Substitutions in a minibinder against a Roseburia cell wall-binding protein

Target, a cell wall-binding protein from Roseburia (possibly one domain of it): MKKQFMEKHFWKTAACLGLMAVTLAGSNKITAEAHTAHITGELKTENGVQYLYSEGQKVINDFVFDGTYTYYAQADGTPMKDRLSYHPDGEHIIYFDENGHEVFNKFQYCEAVGYTCYFDSQGYIYKDQITFVDSVPYYLNANGKMEDSGWFYFANGKDCGFADTDGTLRNNGFSYDPWGRVVFYNWNGIVARGIISDGVYLYNMDYYDGHFLDGFSIEDVLPN

Starting binder: SLKIIIKFLKNKEKSFEKKIKLIEKGSELLKLYIDTTNMVEDDMSEEEYEKIDKEYDKKSNKLINEIYKLINEIKQLLSIMQQQLDVIVSELQ

In silico complex, binder last:
């Protein structure tokens, strides 16, 4: 029973503590880059229209930081809102919400594409990545879309998962696939493939799609 | 500007407080895992095992939820602080 308990609970515990350690290590690497600094400024409302200003002058075609939020001033000096856009580096995709605030480290429904995306600590869209919110896993696919439509393949084309309509991945136990077969969802939403164990039984899960094939008591299967 | 420096220092304080709490919750989770593992005996009845297992799930899920929440809050603060610090250093040059 002790070994069964350890094997059942090890990976969820280790993953949580591992993510904690990575977060703490990453938080010590905040380093200033003067060449990446945005000009400082503020929003001003003039006759019902918001404009971005820096030192009394309207900003155009540039980022503006107000000390808390980052905006992008369009050619007419208005903040970009509700828009998914390439960063000026031409590589990364960023988003400005309904208030013109650049989105960081959270989910955002993006009206321009009609689905929910996730943005990292630099404001860059997640693609082909698992993320956790309140210990619940979610998957952002190759287009940056949160998976929300049932059975899907992860980026490697081999691992499977199941996303509910709110984007939550099934995880942490045996459940069913869409075809009524038993599968084991890992802590991160990846369906287990091959031999898995709870410390008392071995479970043979199909190598390709993870459906349950058969199970054996460890006491009945020898070797040491 | 002084306003951005003050905002940065406030966020640094908040981040530090959250990091301390994160370490405390991680230590609680590790201790819970170790202590509960040591309570489980190989000759234990199934009823006793299931009770311990269910109680562990309840307590560990609560701690794990708190840890993930703190991680997200720290990441949010760090994103803001990165931009504040970039501006501060730019103003010194």
């Amino acid at each position: 029973m002790k070994k069964q308990f350890m094997e059942k609970h090890f990976w969820k515990t280790a993953a949580c503590l591992g993510l904690m350690a990575v977060t703490l290590a990453g938080s010590n690497k905040i380093t200033a880059e003067a060449h990446t600094a945005h000009i400082t400024g503020e929003l001003k409302t003039e006759n019902g229209v918001q404009y971005l200003y820096s030192e009394g002058q309207k900003v155009i075609n540039d980022f503006v930081f107000d000390g808390t939020y980052t905006y992008y001033a369009q050619a007419d000096g208005t903040p970009m809102k509700d828009r998914l856009s390439y960063h000026p580096d031409g590589e990364h995709i960023i988003y400005f919400d309904e208030n013109g605030h650049e989105v960081f480290n959270k989910f955002q429904y993006c009206e321009a594409v009609g689905y929910t995306c996730y943005f990292d600590s630099q404001g860059y869209i997640y693609k082909d990545q698992i993320t956790f919110v309140d210990s619940v896993p979610y998957y952002l696919n190759a287009n940056g879309k949160m998976e929300d439509s049932g059975w899907f393949y992860f980026a490697n084309g081999k691992d499977c998962g199941f996303a509910d309509t709110d984007g939550t991945l099934r995880n942490n136990g045996f459940s069913y696939d869409p075809w009524g077969r038993v599968v084991f969802y890992n802590w991160n939403g990846i369906v287990a493939r091959g031999i898995i164990s709870d410390g008392v039984y071995l479970y043979n899960m199909d190598y390709y799609d993870g459906h349950f094939l058969d199970g054996f008591s460890i006491e009945d299967v020898l070797p040491n | 500007s002084l306003k951005i420096i003050i905002k940065f220092l406030k966020n640094k304080e908040k981040s530090f407080e959250k990091k301390i709490k994160l370490i405390e919750k991680g230590s609680e989770l590790l201790k819970l895992y170790i202590d509960t593992t040591n309570m489980v005996e190989d000759d234990m009845s199934e009823e006793e095992y299931e009770k311990i297992d269910k109680e562990y799930d309840k307590k560990s899920n609560k701690l794990i939820n708190e840890i993930y929440k703190l991680i997200n809050e720290i990441k949010q603060l760090l994103s803001i602080m990165q931009q504040q610090l970039d501006v501060i250093v730019s103003e010194l040059q």

All structures and effects on binding described here are computed predictions, not laboratory measurements.

Step 1. For binder substitution T37->V, predicted binding is steady. The similarly shaped valine keeps threonine's packing against target K2, F5 and M6, although a backbone hydrogen bond to K2 drops out. The hydroxyl appears dispensable, and the starting binder remains the parent sequence.

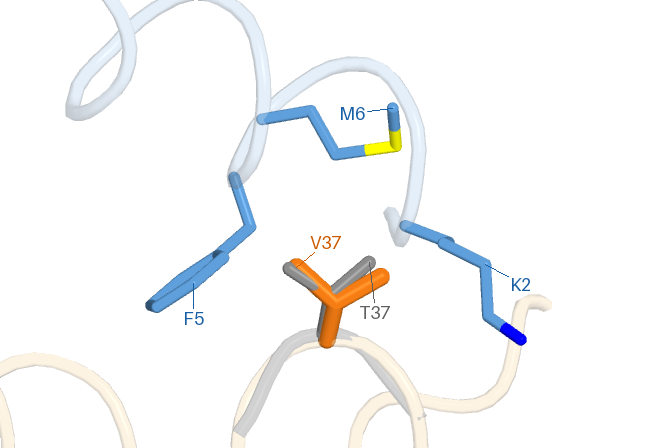
T37->V beside target K2, F5 and M6, with the old side chain gray, the new one orange and target residues blue. In every panel, a dashed line is a polar contact in that particular model; a bond that most other predictions lack is treated as absent in the text.

Step 2. The model estimates that E41->K does not change binding. Either side chain only grazes target M1 from the binder's loop, which may explain why reversing the charge matters little. The substitution is not kept.

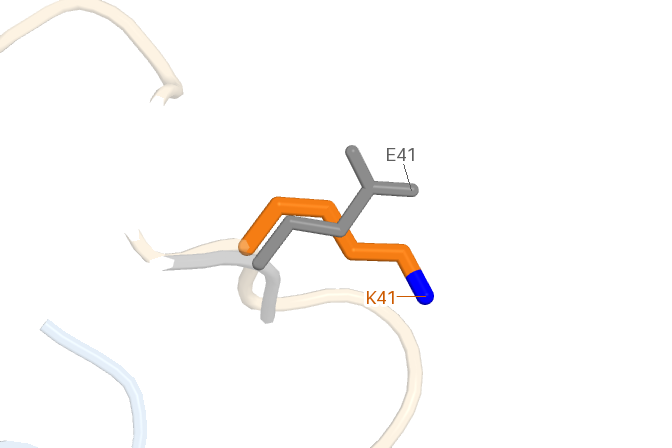
E41->K, with no target residue near enough to draw.

Step 3. With Y68->S/D86->Y/S90->W, the binder is predicted to bind about as tightly. S68 loses tyrosine's packing on target C16, L19, F132 and S135, while Y86 spreads over target A32, E33 and T36 to H38, and W90 also reaches H38. Gains may offset losses, and the parent sequence stands.

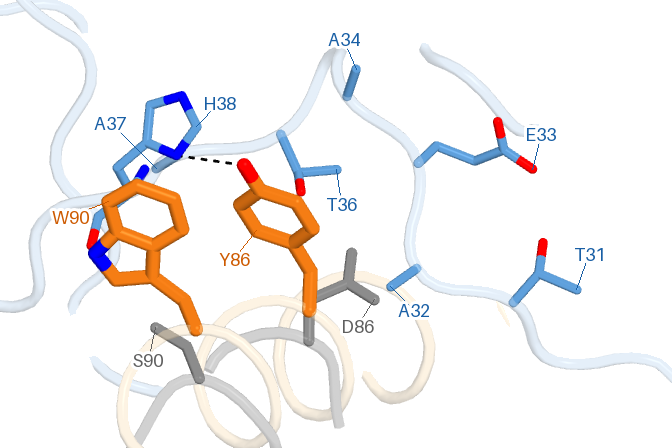
D86->Y/S90->W beside target T31 to A34 and T36 to H38.

Step 4. Under T37->V/D57->E/L85->F, predicted binding is better. V37 packs as in step 1, position 57 still only brushes target K8 and H9, and F85 lies on target I30 and T31 where leucine met I30 and A32. These small shifts do not explain the gain. All three substitutions enter the parent sequence.

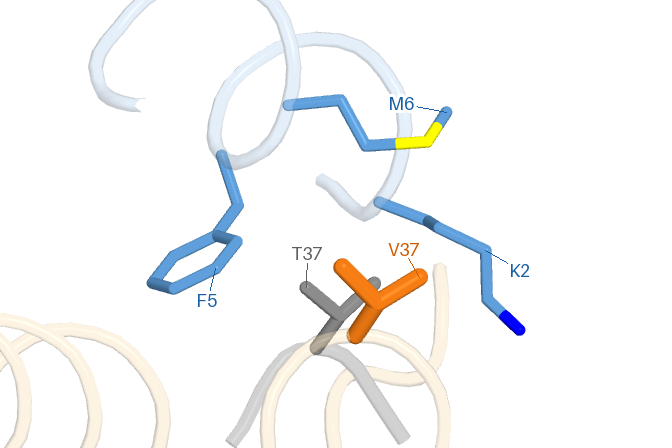
T37->V beside target K2, F5 and M6.

Step 5. K19->R/I23->L/L78->S seems, in the model, to hurt binding. R19 stays on target L24 but loses lysine's hydrogen bond to target S27. L23 loosens from L24, and S78 gives up leucine's contacts with target S27 and I30. Any of these losses could contribute, and the set is dropped.

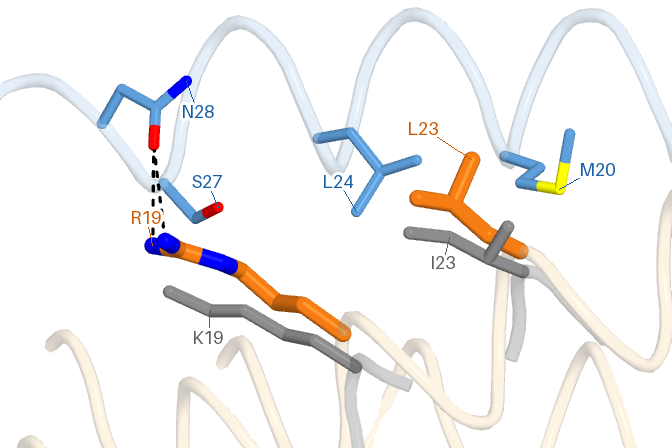
K19->R/I23->L beside target M20, L24, S27 and N28.

Step 6. For V87->A, computed binding is essentially steady. Alanine, near the end of the binder's second helix, lets go of target T40 but still touches target F65, suggesting that a small side chain suffices. The parent sequence keeps valine.

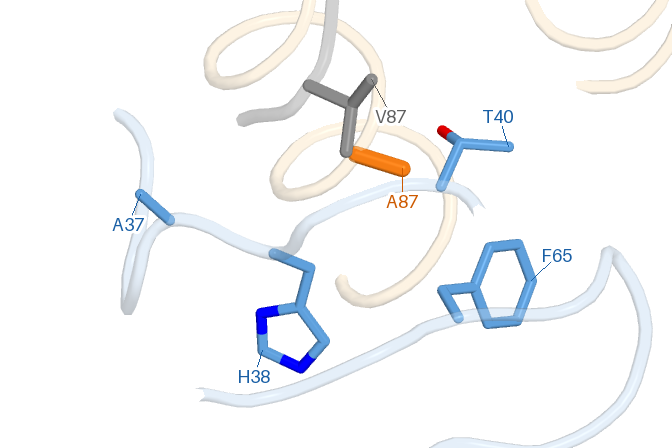
V87->A beside target A37, H38, T40 and F65.

Step 7. The model estimates that Q83->R boosts binding. Arginine retains the packing on target F65 and F104, but in this structure lacks glutamine's hydrogen bond to target T70. Its long, cationic side chain may suit the aromatic rings, although no added contact accounts for the gain. R83 is carried forward.

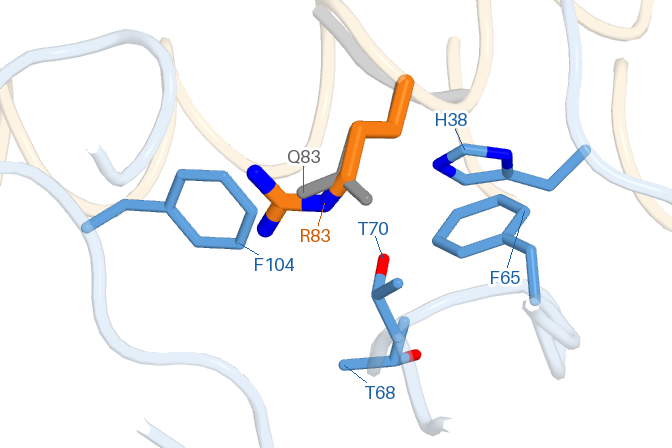
Q83->R beside target F65, T70 and F104.

Step 8. With S45->V/D53->Y/F85->H, the binder is predicted to bind less tightly. Y53 rests on target H9, forfeiting aspartate's hydrogen bond to it and its salt bridge with target K8. V45 makes no lasting contact, and H85 trades target T31 and A34 for I30. The lost charge pair is a plausible cause, though not isolated. None is kept.

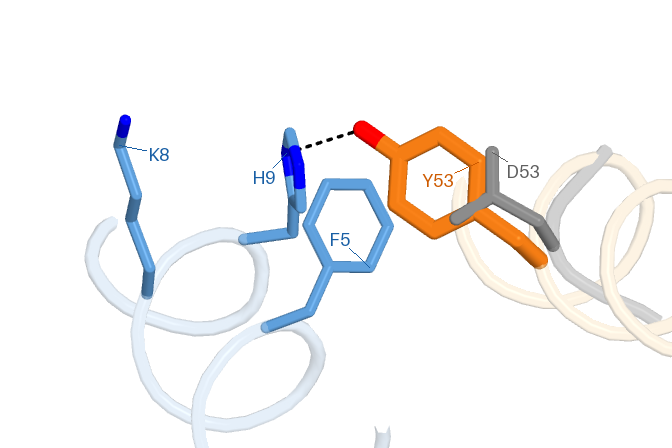
D53->Y beside target F5, K8 and H9.

Step 9. Under K7->M, modelled binding is better. Both side chains lie against target G67 from the binder's first helix, and methionine may fit more comfortably because it brings no charge into that contact. Elsewhere, binder I71 regains packing on target M20. M7 joins the parent sequence.

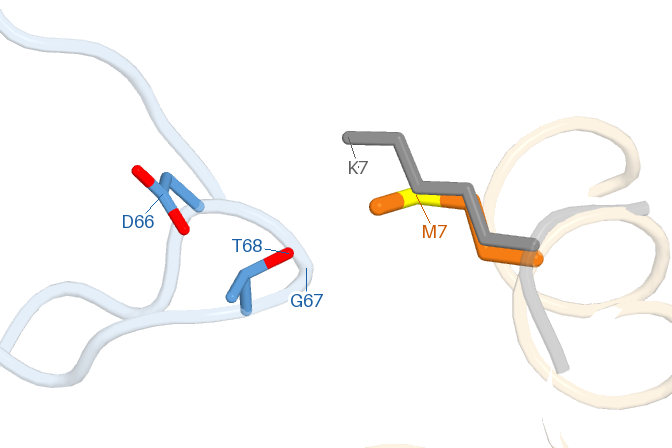
K7->M beside target D66, G67 and T68.

Step 10. Q82->S is predicted to hurt binding. Glutamine packs against target T31 and hydrogen-bonds to its backbone, whereas serine scarcely reaches target I30 or T31. The position seems to need length as well as polarity, and Q82 stays.

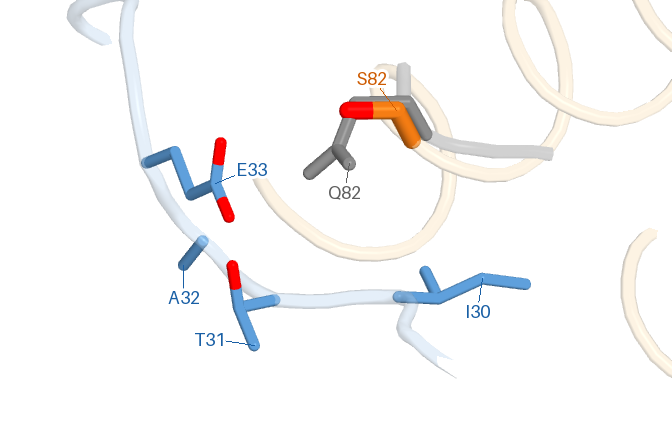
Q82->S beside target I30 to E33.

Step 11. For G26->R/L29->W/D86->E, predicted binding is much lower. R26 presses on target L17 and M20, which glycine hardly touched, and W29 adds M20 to leucine's contacts. E86 loosens from target A37, while binder Y33 loses target H9 and F10. Added bulk and charge against this largely nonpolar target helix may disturb the fit. The set is discarded.

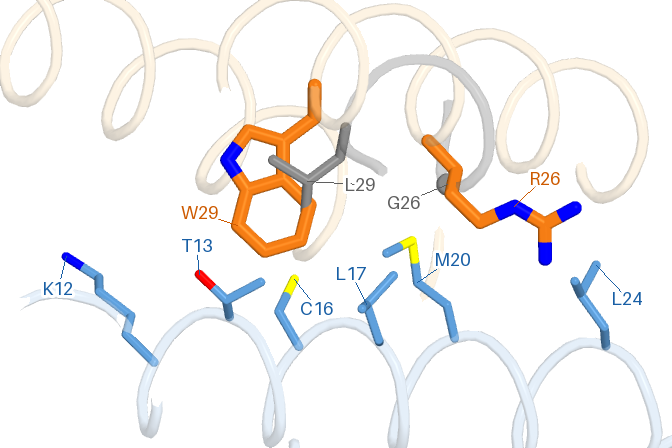
G26->R/L29->W beside target T13, C16, L17 and M20.

Step 12. The model estimates that Y33->M/E46->D/R83->M diminishes binding. M33 exchanges target H9 for M6, and position 46 remains at the fringe of target M1. M83 keeps target F65 and F104 but cannot form the hydrogen bond to target T70 that R83 now makes. The effects cannot be separated, and the parent sequence is unchanged.

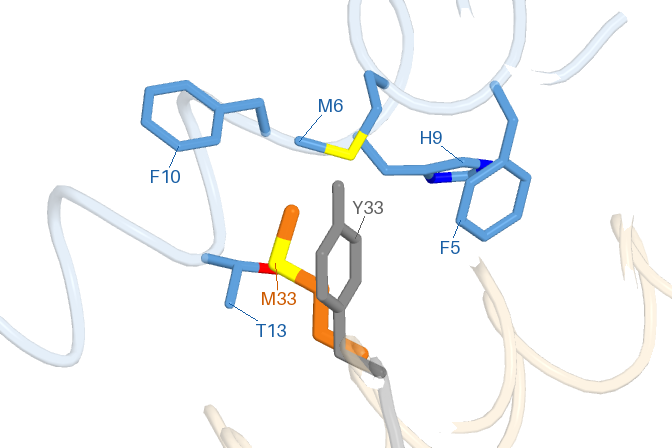
Y33->M beside target M6, H9, F10 and T13.

Step 13. With I64->M/K75->I/L78->A, the binder is expected to bind more tightly. M64 covers target K12 and C16 as isoleucine did. I75 packs on target N105, which lysine only skimmed, while A78 leaves target S27. The closer fit at 75 may help, but no substitution is tested alone. All three are carried forward.

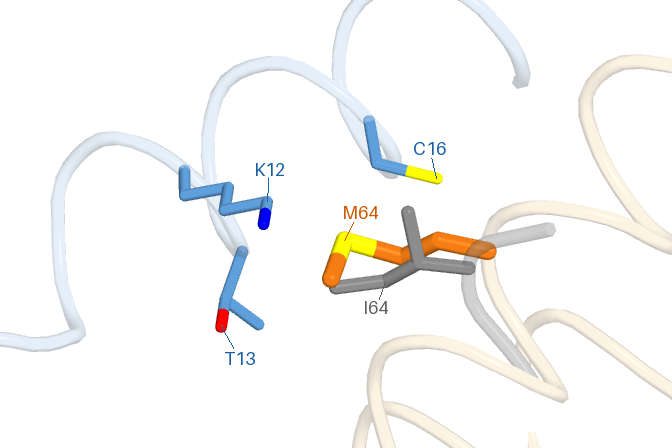
I64->M beside target K12, T13 and C16.

Step 14. Under K31->S/E41->K/N61->D, predicted binding is far worse, and the model cannot place the binder reliably. In the parent sequence, K31 has no stable target contact, E41 grazes target M1, and N61 hydrogen-bonds to target K12. E41->K alone was neutral earlier and aspartate could pair with lysine, so these contacts leave the loss unexplained. None is retained.

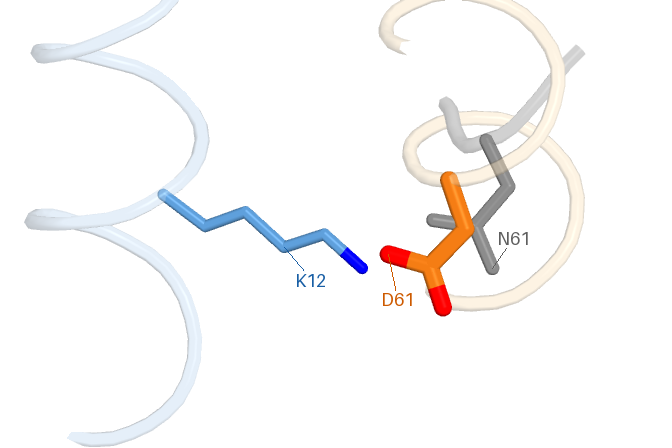
N61->D beside target K12, with the variant overlaid on the parent sequence's pose.

Step 15. D53->K/A78->L/R83->K seems to hurt modelled binding. L78 recovers target S27, but K83 lacks the hydrogen bond to target T70. K53 shifts to target F5, losing the links to target K8 and H9. This echoes step 8 and supports a role for aspartate, although it is again confounded. The set is dropped.

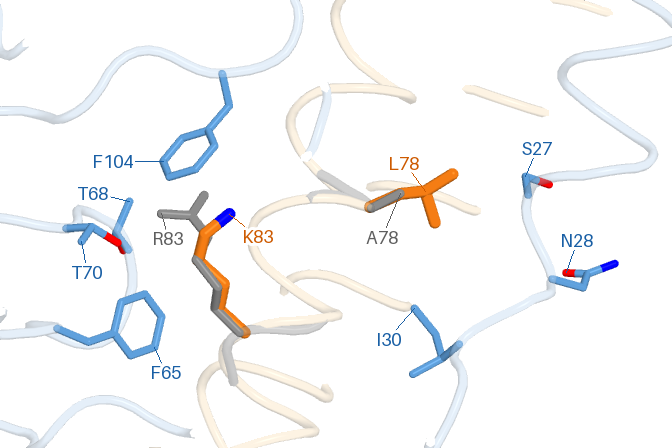
A78->L/R83->K beside target S27, I30, F65, T70 and F104.

Step 16. For L29->V, predicted binding is about steady. The shorter valine keeps target L17 but releases target T13 and C16, while binder E57 gains a salt bridge with target K8. The lost packing appears either minor or compensated. L29 stays.

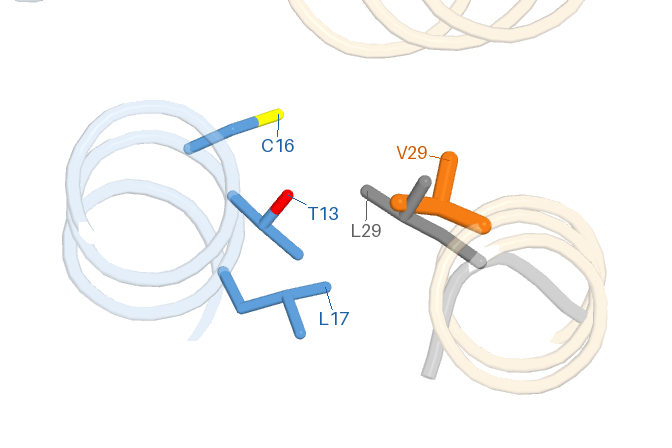
L29->V beside target T13, C16 and L17.

Step 17. The model estimates that I71->Q diminishes binding. Glutamine keeps isoleucine's contacts with target L19, M20 and T23, and adds hydrogen bonds to T23 and the M20 backbone. These probably fail to repay the cost of burying an amide in a mostly hydrophobic patch. I71 is retained.

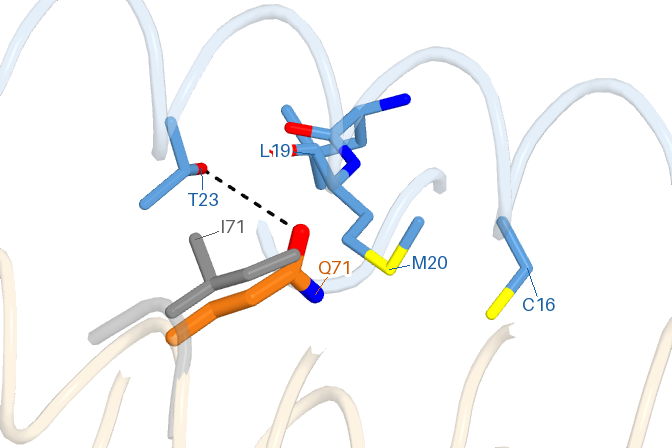
I71->Q beside target L19, M20 and T23.

Step 18. With F85->L, the binder is predicted to bind about as tightly. Leucine keeps target A32 and loses target I30, which binder M81 picks up. The ring added in step 4 thus seems unnecessary in this background, although the parent sequence keeps it.

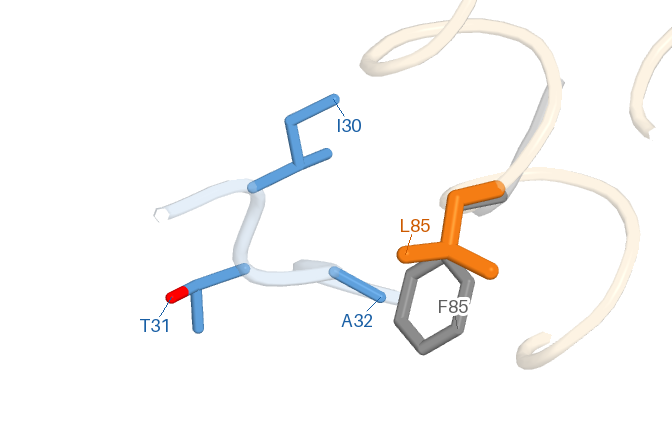
F85->L beside target I30, T31 and A32.

The best design comes from step 13 and carries K7->M/T37->V/D57->E/I64->M/K75->I/L78->A/Q83->R/L85->F. It is predicted to bind far better than the starting binder, with a confidently modelled interface.

Final binder: SLKIIIMFLKNKEKSFEKKIKLIEKGSELLKLYIDTVNMVEDDMSEEEYEKIDKEYEKKSNKLMNEIYKLINEIIQLASIMQRQFDVIVSELQ

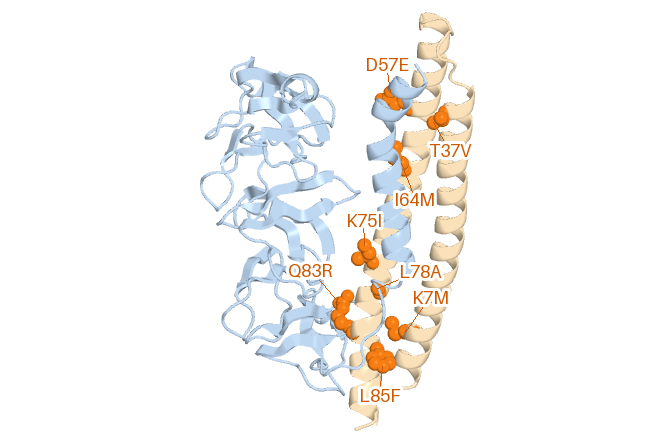
The final complex, with the target pale blue, the binder pale orange and side chains that differ from the start as orange spheres.

The predictions favor a largely hydrophobic surface along the target's N-terminal helix. Binder Y33, V37, V40, Y49 and Y56 surround the stretch from target M1 to T13, and binder L22, L29, M64, Y68 and I71 cover the stretch from target C16 to L24. Of these, position 71 has the most direct evidence for staying nonpolar. At the edge, an acidic residue at binder 53 appears to suit target K8 and H9.

Beyond that helix, single substitutions favor methionine at binder 7 against target G67, glutamine at 82 to reach the backbone of target T31, and arginine at 83 against target F65 and F104. Valine at 29, alanine at 87, and leucine or phenylalanine at 85 are tolerated. The predictions disfavor shortening Q82 to serine or giving position 71 a polar amide. With less certainty, because only combinations were tried, they also disfavor replacing D53, enlarging positions 26 and 29 together, and combining K31->S/E41->K/N61->D.